# Side-chain swaps in a minibinder against a zeta toxin family protein

Target, a zeta toxin family protein from Bacillota: MATLSDKRTPSMFVIAGVNGAGKSTLYEVHPELFSNTERINADEVLRQSGGDWRNPNDNFKAMKEVLVEINTLIATKTSFHWETTLSGNFHSLEKLLKKARKEGFEIILFYVRLESAELAYERVLRRVQKGGHGVPKEVVEKRFKRSLSNFKAIKDSGLIDTVYIYDNSTAFQLVAVESKR

Starting minibinder, 75 residues: MKNNISKEQLAELVELIDNSDDYDYEKQSEKFLKKKGLDSSKETVEIIADFVYIVLLRELENTKEEATIVMKELE

The predicted pose of the binder on its target:
């Protein structure tokens, strides 16, 4: 605030959580995401390219394009938000966040958690019914565990300026706000 | 065809790097290609390392199917 004689500090908003965990409710609570930042959404990229979300090759192409867009927005210091499950490789995520911080971004994490892997599996099954592919329970459990591990590591990494933690196990509720650590 | 890397070898590379503490995906990809006797030119390494990065940033589940795109880029 005191140093705003130039462009505003660019913001990267990381929206983290399982599909269907509370994305639309999160935008209702934080409407500034829609009005002040570019939205990076792999499903929208996929739709614009004419791809089929059931096709793994089309999903990969969409993610590749998403990363190109994210890198462009980082290079131009343009505020944006994007969604992730946080269940991928930690070093890959860390690399992306470090790149943004190197370009002067403030990074804000919205994490929507579920209380158990069992609940996550129930939520995944509802999603999978639309896609036709089953996901083995052990894979869902591995992803749930990796997401929690990655969240803890990212929160403690010093890369995140503010963390909002929501729990959507029974009702969508803010359970913590943590700044800079 | 200049490169004969298989979908299975690409998936093997992704798994190897996922379990590694080394953040230099280009170096790790080059090392893997050389060990397997595959084309390790700078262009090939960059394409494969980008694939590894994209797959690792998300989930690993569909790596073999996703590798089809990379194999076309290597032709």
């Amino acid at each position: 605030m005191a140093t705003l004689s130039d462009k505003r500090t660019p913001s990267m908003f990381v929206i983290a959580g399982v599909n269907g965990a509370g994305k639309s409710t999160l935008y209702e609570v934080h409407p500034e995401l829609f009005s002040n930042t570019e939205r990076i959404n792999a499903d929208e990229v996929l739709r614009q390219s004419g791809g089929d979300w059931r096709n793994p090759n089309d999903n990969f192409k969409a993610m590749k394009e998403v990363l190109v867009e994210i890198n462009t927005l980082i290079a131009t210091k343009t505020s944006f938000h994007w969604e992730t499950t946080l269940s991928g490789n930690f070093h890959s995520l860390e690399k992306l966040l470090k790149k943004a911080r190197k370009e002067g971004f403030e990074i804000i994490l919205f994490y929507v958690r579920l209380e158990s892997a069992e609940l996550a599996y129930e939520r995944v099954l509802r999603r999978v019914q639309k896609g036709g592919h089953g996901v083995p329970k052990e894979v869902v459990e591995k992803r749930f565990k990796r997401s929690l591990s990655n969240f803890k590591a990212i929160k403690d990494s010093g890369l995140i300026d503010t963390v909002y933690i929501y729990d959507n196990s029974t009702a969508f509720q803010l359970v913590a706000v943590e700044s800079k650590r | 065809m200049k490169n004969n890397i298989s979908k299975e070898q690409l998936a093997e590379l992704v798994e190897l790097i996922d379990n590694s503490d080394d953040y230099d995906y280009e170096k790790q990809s080059e090392k893997f290609l050389k060990k397997k006797g595959l084309d390790s030119s700078k262009e090939t390494v960059e394409i494969i390392a980008d694939f590894v990065y994209i797959v690792l940033l998300r989930e690993l589940e569909n790596t073999k199917e996703e590798a089809t795109i990379v194999m076309k880029e290597l032709e």

The site centred on the target helix carrying Phe60, Met63 and Leu67, and a neighbouring stretch around Asn89 and Ser92. Binder helix 3 laid mostly hydrophobic side chains across both, while helix 4 covered the target from Pro56 to Lys64.

Every structure and binding outcome here was computed, with nothing measured experimentally. Each round was built on and compared with the baseline, the best design up to that point.

## 1. Tyr23→Thr/Glu59→Gly

In the binder's loops, Tyr23 grazed target His91 and Glu59 rested against target Ser87. The swaps brought a large predicted gain and became the baseline.

Thr23 packed against target His91 and Lys95, with a backbone hydrogen bond to the latter, while Gly59 made no lasting contact. Binder Asp18 added a backbone hydrogen bond to target Asn89, and binder Asp21 reached target His91. A smaller residue 23 may have let its loop settle closer, though either swap could have been responsible.

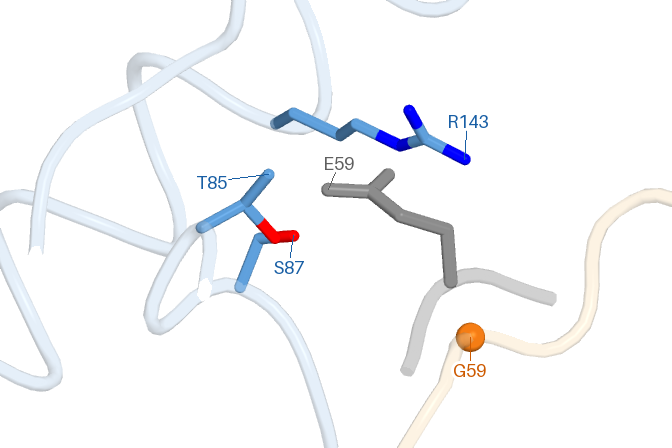
Glu59→Gly, with the old side chain gray, the new residue orange and target Thr85, Ser87 and Arg143 blue. These views use one predicted model apiece and draw its polar contacts as dashes; some don't hold up in repeat predictions, and the text doesn't count them.

## 2. Tyr53→Gln/Glu61→Gly

Binder Tyr53, on helix 3, lay against target Leu67, Ser92 and Lys95, and loop residue Glu61 formed a salt bridge with target Arg143. Predicted affinity decreased, so the baseline stood.

Gln53 still touched target Leu67 and hydrogen-bonded to Ser92 but missed Lys95, and Gly61 lost the salt bridge. Reduced packing, the missing charge or both probably mattered.

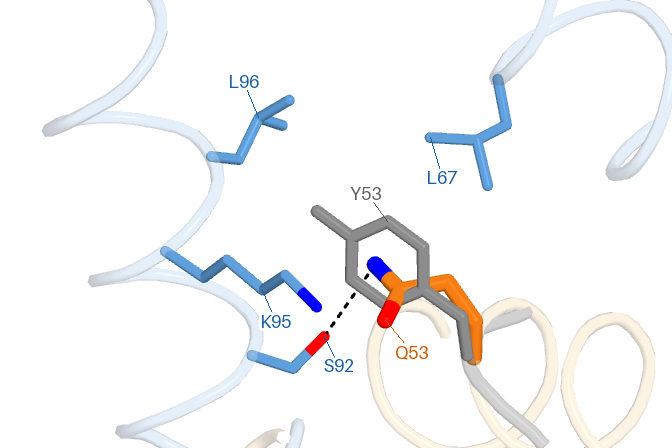
Tyr53→Gln beside target Leu67, Ser92, Lys95 and Leu96.

## 3. Thr23→Tyr/Ile69→Thr

Binder Thr23 contacted target His91 and Lys95, while Ile69, on helix 4, met target Asn57, Phe60 and Lys61. The result was a large predicted loss, and neither swap was kept.

Tyr23 hydrogen-bonded to target His91 but gave up Lys95, and the contacts gained by binder Asp18 and Asp21 disappeared, supporting the idea that threonine seated this loop. Thr69 kept its neighbours and hydrogen-bonded to target Asn57, but offered less nonpolar surface, another possible cost.

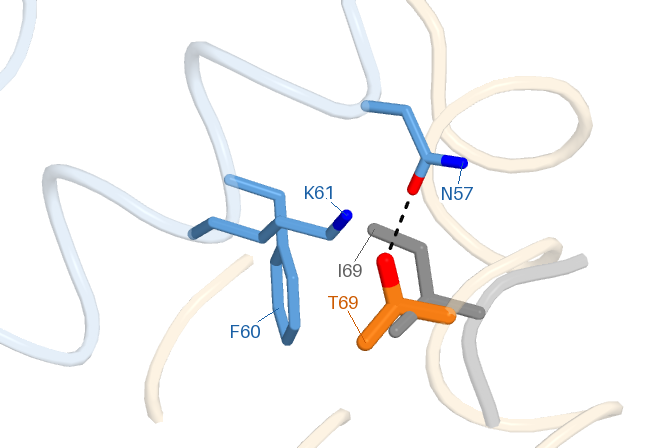
Ile69→Thr with target Asn57, Phe60 and Lys61.

## 4. Glu66→Phe/Ile69→Lys

On binder helix 4, Glu66 touched target Pro56 and Phe60, and Ile69 touched target Asn57, Phe60 and Lys61. Predicted binding was sharply reduced, leaving the baseline in place.

The variant could not be placed reliably, so its contacts were unknown. One possibility is that a positive charge at binder position 69 sat poorly beside target Lys61.

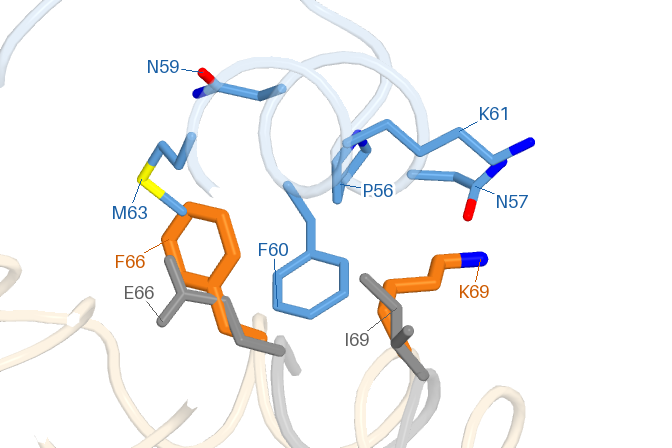
Glu66→Phe/Ile69→Lys near target Pro56, Asn57, Phe60 and Lys61.

## 5. Leu57→Lys/Asn62→Trp

Leu57, on binder helix 3, nestled among target Met63, Leu67 and Ser92, and loop residue Asn62 leaned on target Pro56. Predicted affinity decreased steeply, and the pair was dropped.

No dependable binding arrangement emerged. Burying lysine's charge among nonpolar side chains was a plausible penalty, although the bulky tryptophan could also have interfered.

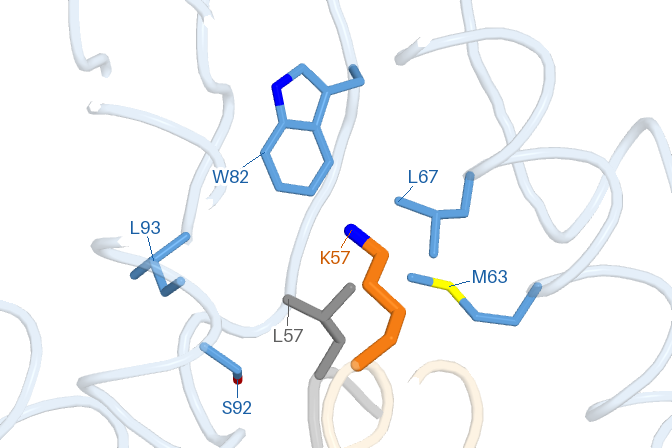
Leu57→Lys, overlaid on the baseline pose, among target Met63, Leu67, Trp82, Ser92 and Leu93.

## 6. Val55→Tyr/Arg58→Leu

On binder helix 3, Val55 contacted target Phe60, while Arg58 touched target Asn59 and Met63 and lay near the target's similarly charged Arg143. A large predicted loss followed, and the baseline held.

The binder's position was uncertain. Leucine should have removed the charge repulsion, so tyrosine may have crowded target Phe60, or leucine may have lacked arginine's reach.

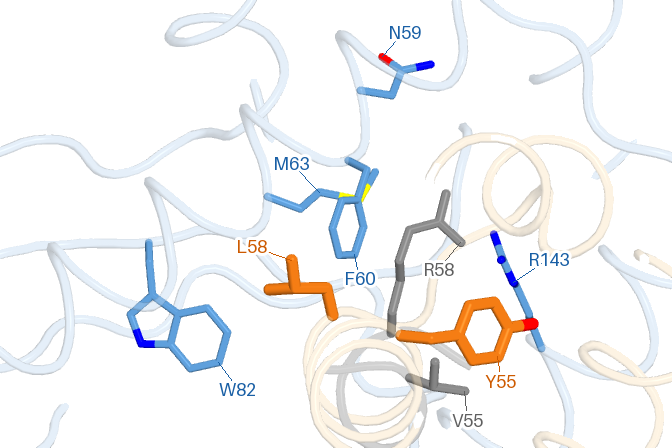
Val55→Tyr/Arg58→Leu with target Asn59, Phe60, Met63, Trp82 and Arg143.

## 7. Asp21→Asn/Phe51→Asp

Binder loop residue Asp21 touched target His91, and Phe51, on helix 3, packed against target Phe60. Predicted binding was greatly reduced, and both swaps were discarded.

There was no trustworthy pose to inspect. Replacing an aromatic partner of target Phe60 with a short, charged group seemed a likelier cause than the conservative loop swap.

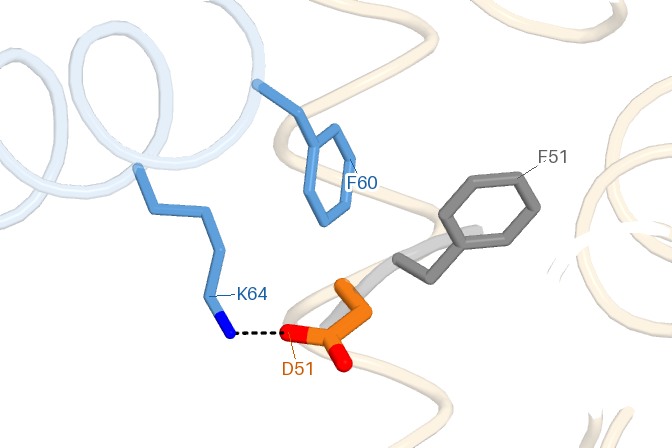
Phe51→Asp beside target Phe60 and Lys64.

## 8. Thr23→Trp/Leu56→Gln

Binder Thr23 engaged target His91 and Lys95. Leu56, on binder helix 3, lay against target Asn89, their backbones joined by a hydrogen bond. The swaps caused a large predicted loss and were not carried forward.

Gln56 preserved both interactions. Trp23 hydrogen-bonded to target His91 but lost Lys95, as tyrosine had. Binder Asp21 and Tyr53 also parted from target His91 and Lys95, respectively. A large ring again appeared to unseat the loop, though glutamine may have contributed.

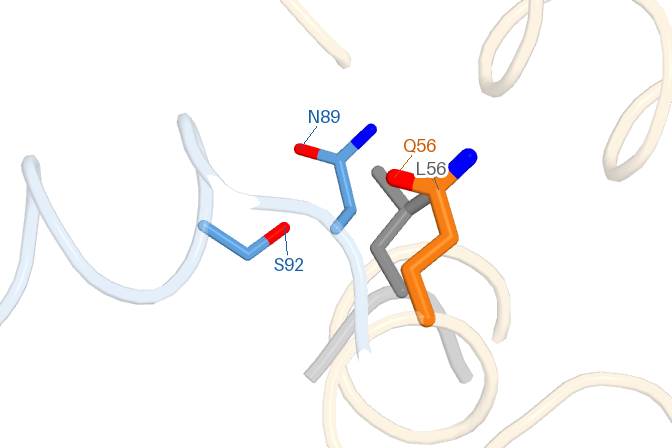
Leu56→Gln with target Asn89 and Ser92.

## 9. Ser20→Met/Tyr53→Leu

Binder loop residue Ser20 only brushed target His91, whereas Tyr53 spanned target Leu67, Ser92 and Lys95. Predicted affinity decreased, and the baseline was retained.

Met20 stayed marginal. Leu53 kept target Leu67 and Ser92 but, like glutamine, missed Lys95, suggesting that the length of tyrosine's side chain mattered.

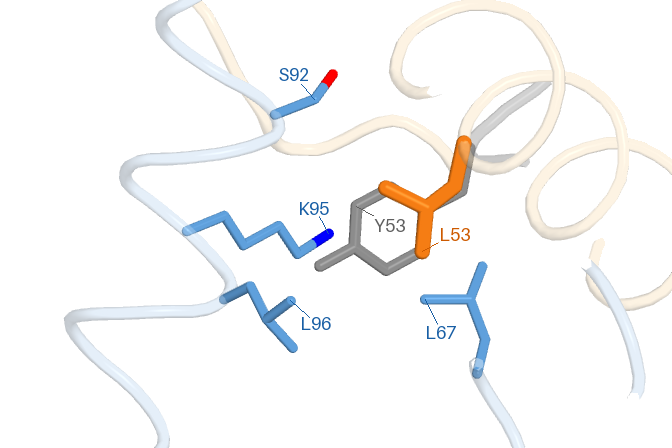
Tyr53→Leu among target Leu67, Ser92, Lys95 and Leu96.

## 10. Glu61→Asp/Glu66→Pro

Binder Glu61 paired with target Arg143, and Glu66 rested on target Pro56 and Phe60. Predicted binding was essentially unchanged, so the baseline stayed.

Asp61 formed a salt bridge with target Lys142 instead, and Pro66 kept glutamate's neighbours. Binder Arg58 gained a salt bridge to target Asp43, while binder Leu57 lost target Leu67. The exchanges apparently balanced out.

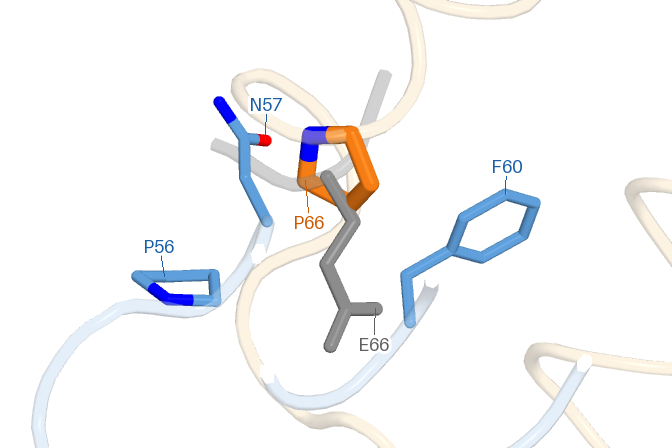
Glu66→Pro next to target Pro56, Asn57 and Phe60.

## 11. Leu57→Thr/Arg58→His

Binder Leu57 contacted target Met63, Leu67 and Ser92, and its neighbour Arg58 met target Asn59 and Met63. The pair was set aside after a large predicted loss.

The modelled complex was too uncertain to read. Small, polar threonine may have underfilled leucine's hydrophobic site, but histidine's share could not be separated.

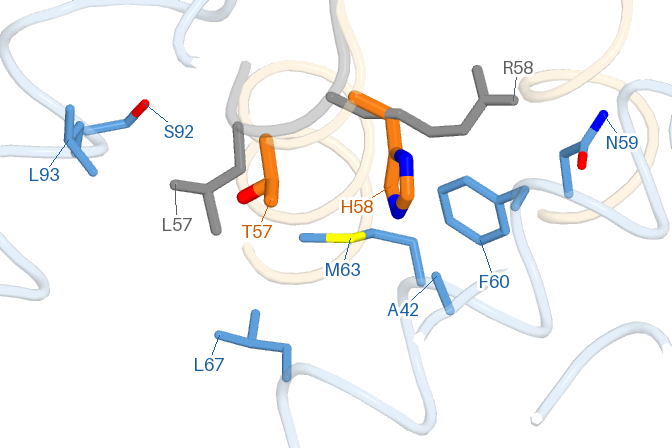
Leu57→Thr/Arg58→His, overlaid on the baseline pose, near target Asn59, Met63, Leu67 and Ser92.

## 12. Leu57→Phe/Glu66→Phe

Binder Leu57 sat against target Met63, Leu67 and Ser92, and Glu66 against target Pro56 and Phe60. Predicted binding was reduced, and neither swap was adopted.

Phe57 reached target Trp82 and Leu96 but left Met63, while Phe66 traded target Pro56 for Asn59. Binder Tyr53, Val55 and Asn62 each lost packing, so the rings seemed to fit at their neighbours' expense. The milder loss than in round 4, which also included Phe66, cast suspicion on binder Lys69 there.

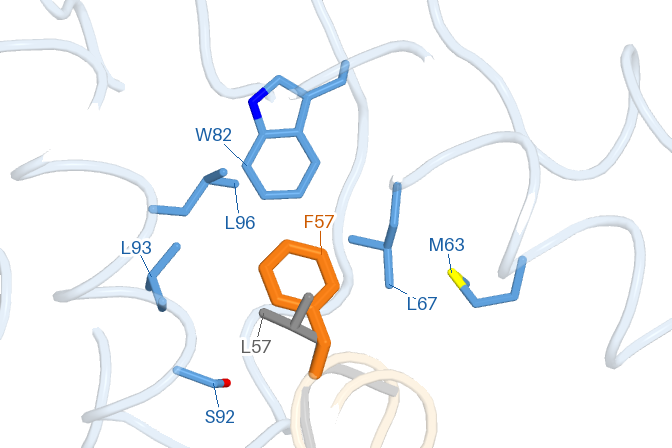
Leu57→Phe among target Met63, Leu67, Trp82, Ser92 and Leu96.

## 13. Ser20→Gly/Phe51→Asp

Binder Ser20 skimmed target His91, and Phe51 adjoined target Phe60. Predicted affinity decreased sharply, and the baseline remained.

Again the binder found no reliable placement. Asp51 had now given this result alongside different loop swaps, strengthening the inference that target Phe60 needed a nonpolar partner here.

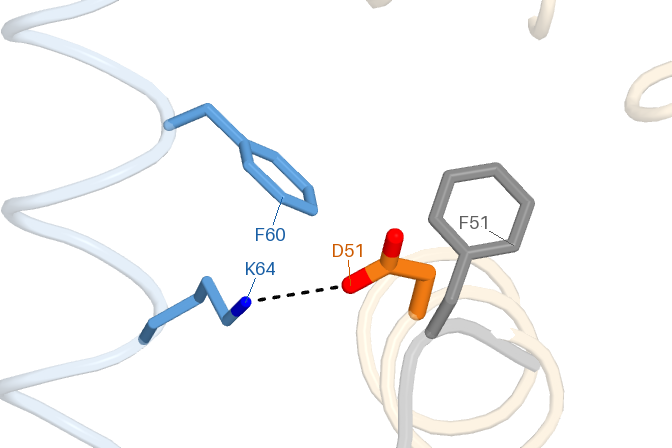
Phe51→Asp with target Phe60 and Lys64.

## 14. Arg58→Glu/Glu61→Gly

Binder Arg58 touched target Asn59 and Met63 near target Arg143, the salt-bridge partner of binder Glu61. The predicted loss was large, and the swaps were dropped.

The binder shifted. Glu58 retained only target Met63, Gly61 had no stable partner, and binder Asp21, Leu57 and Glu66 lost contacts. Reversing the charge yielded no replacement salt bridge and may have left a carboxylate in unfavourably nonpolar surroundings.

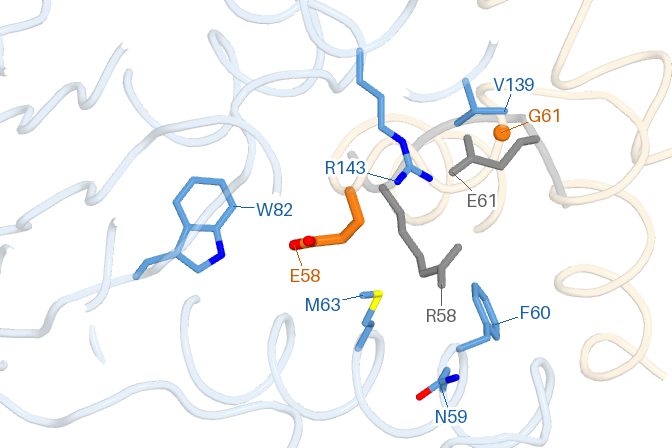
Arg58→Glu/Glu61→Gly near target Asn59, Met63, Trp82, Val139 and Arg143.

## 15. Asp21→Ser/Arg58→Tyr

Binder Asp21 rested on target His91, and Arg58 lay against target Asn59 and Met63, close to Arg143. Predicted binding was improved, and this variant became the baseline.

Ser21 kept target His91, and Tyr58 packed against target Met63 and Trp82. Binder Leu57 exchanged target Met63 for Leu93 and Leu96, binder Tyr25 reached target Lys95, and binder Glu61 switched from target Arg143 to Lys142. Aromatic packing and relief of charge repulsion were plausible reasons, though Ser21 could have shared the credit.

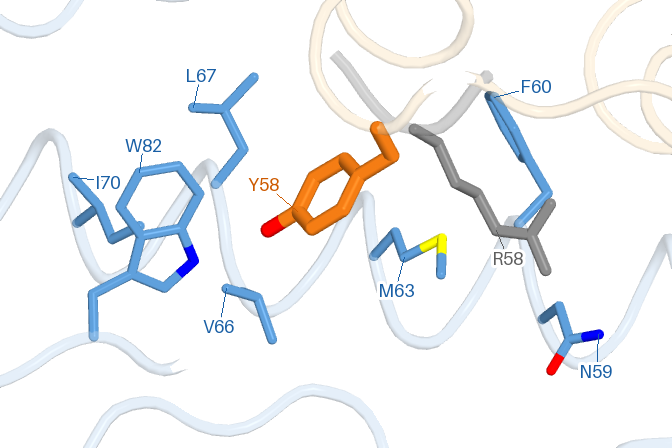
Arg58→Tyr with target Asn59, Phe60, Met63, Val66, Leu67 and Trp82.

## The resulting design

The best design carried Asp21→Ser/Tyr23→Thr/Arg58→Tyr/Glu59→Gly, with a confidently modelled interface and a large predicted gain over the start.

Its sequence: MKNNISKEQLAELVELIDNSSDTDYEKQSEKFLKKKGLDSSKETVEIIADFVYIVLLYGLENTKEEATIVMKELE

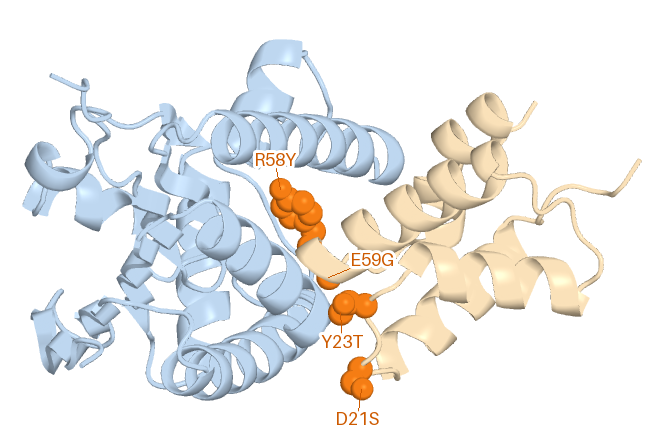
The final complex, with the target pale blue, the binder pale orange and side chains that differ from the start as orange spheres.

## What this target wants from a binder

Because swaps came in pairs, preferences at individual positions remained inferences. The predictions favoured a hydrophobic face on binder helix 3: Phe51, Ile54 and Val55 around target Phe60, leucine at 57 against target Leu67, Leu93 and Leu96, and tyrosines at 53 and 58 reaching target Lys95 and Trp82, respectively. On binder helix 4, they favoured nonpolar Ile69 beside target Phe60.

Around that core, the preferred models had compact Thr23 against target His91 and Lys95, glycine at binder position 59, and an acidic residue at 61 facing target Lys142 or Arg143. They also retained hydrogen bonds from binder Asp18 and the Leu56 backbone to target Asn89, and a salt bridge from binder Glu73 to target Lys64.

The predictions disfavoured binders with large rings at 23, 55, 57 or 66, aspartate at 51, lysine at 57 or 69, smaller residues at 53, 57 or 69, or glycine at 61. At 58, simply removing the positive charge did not ensure a predicted gain, since only the tyrosine-bearing variant delivered one.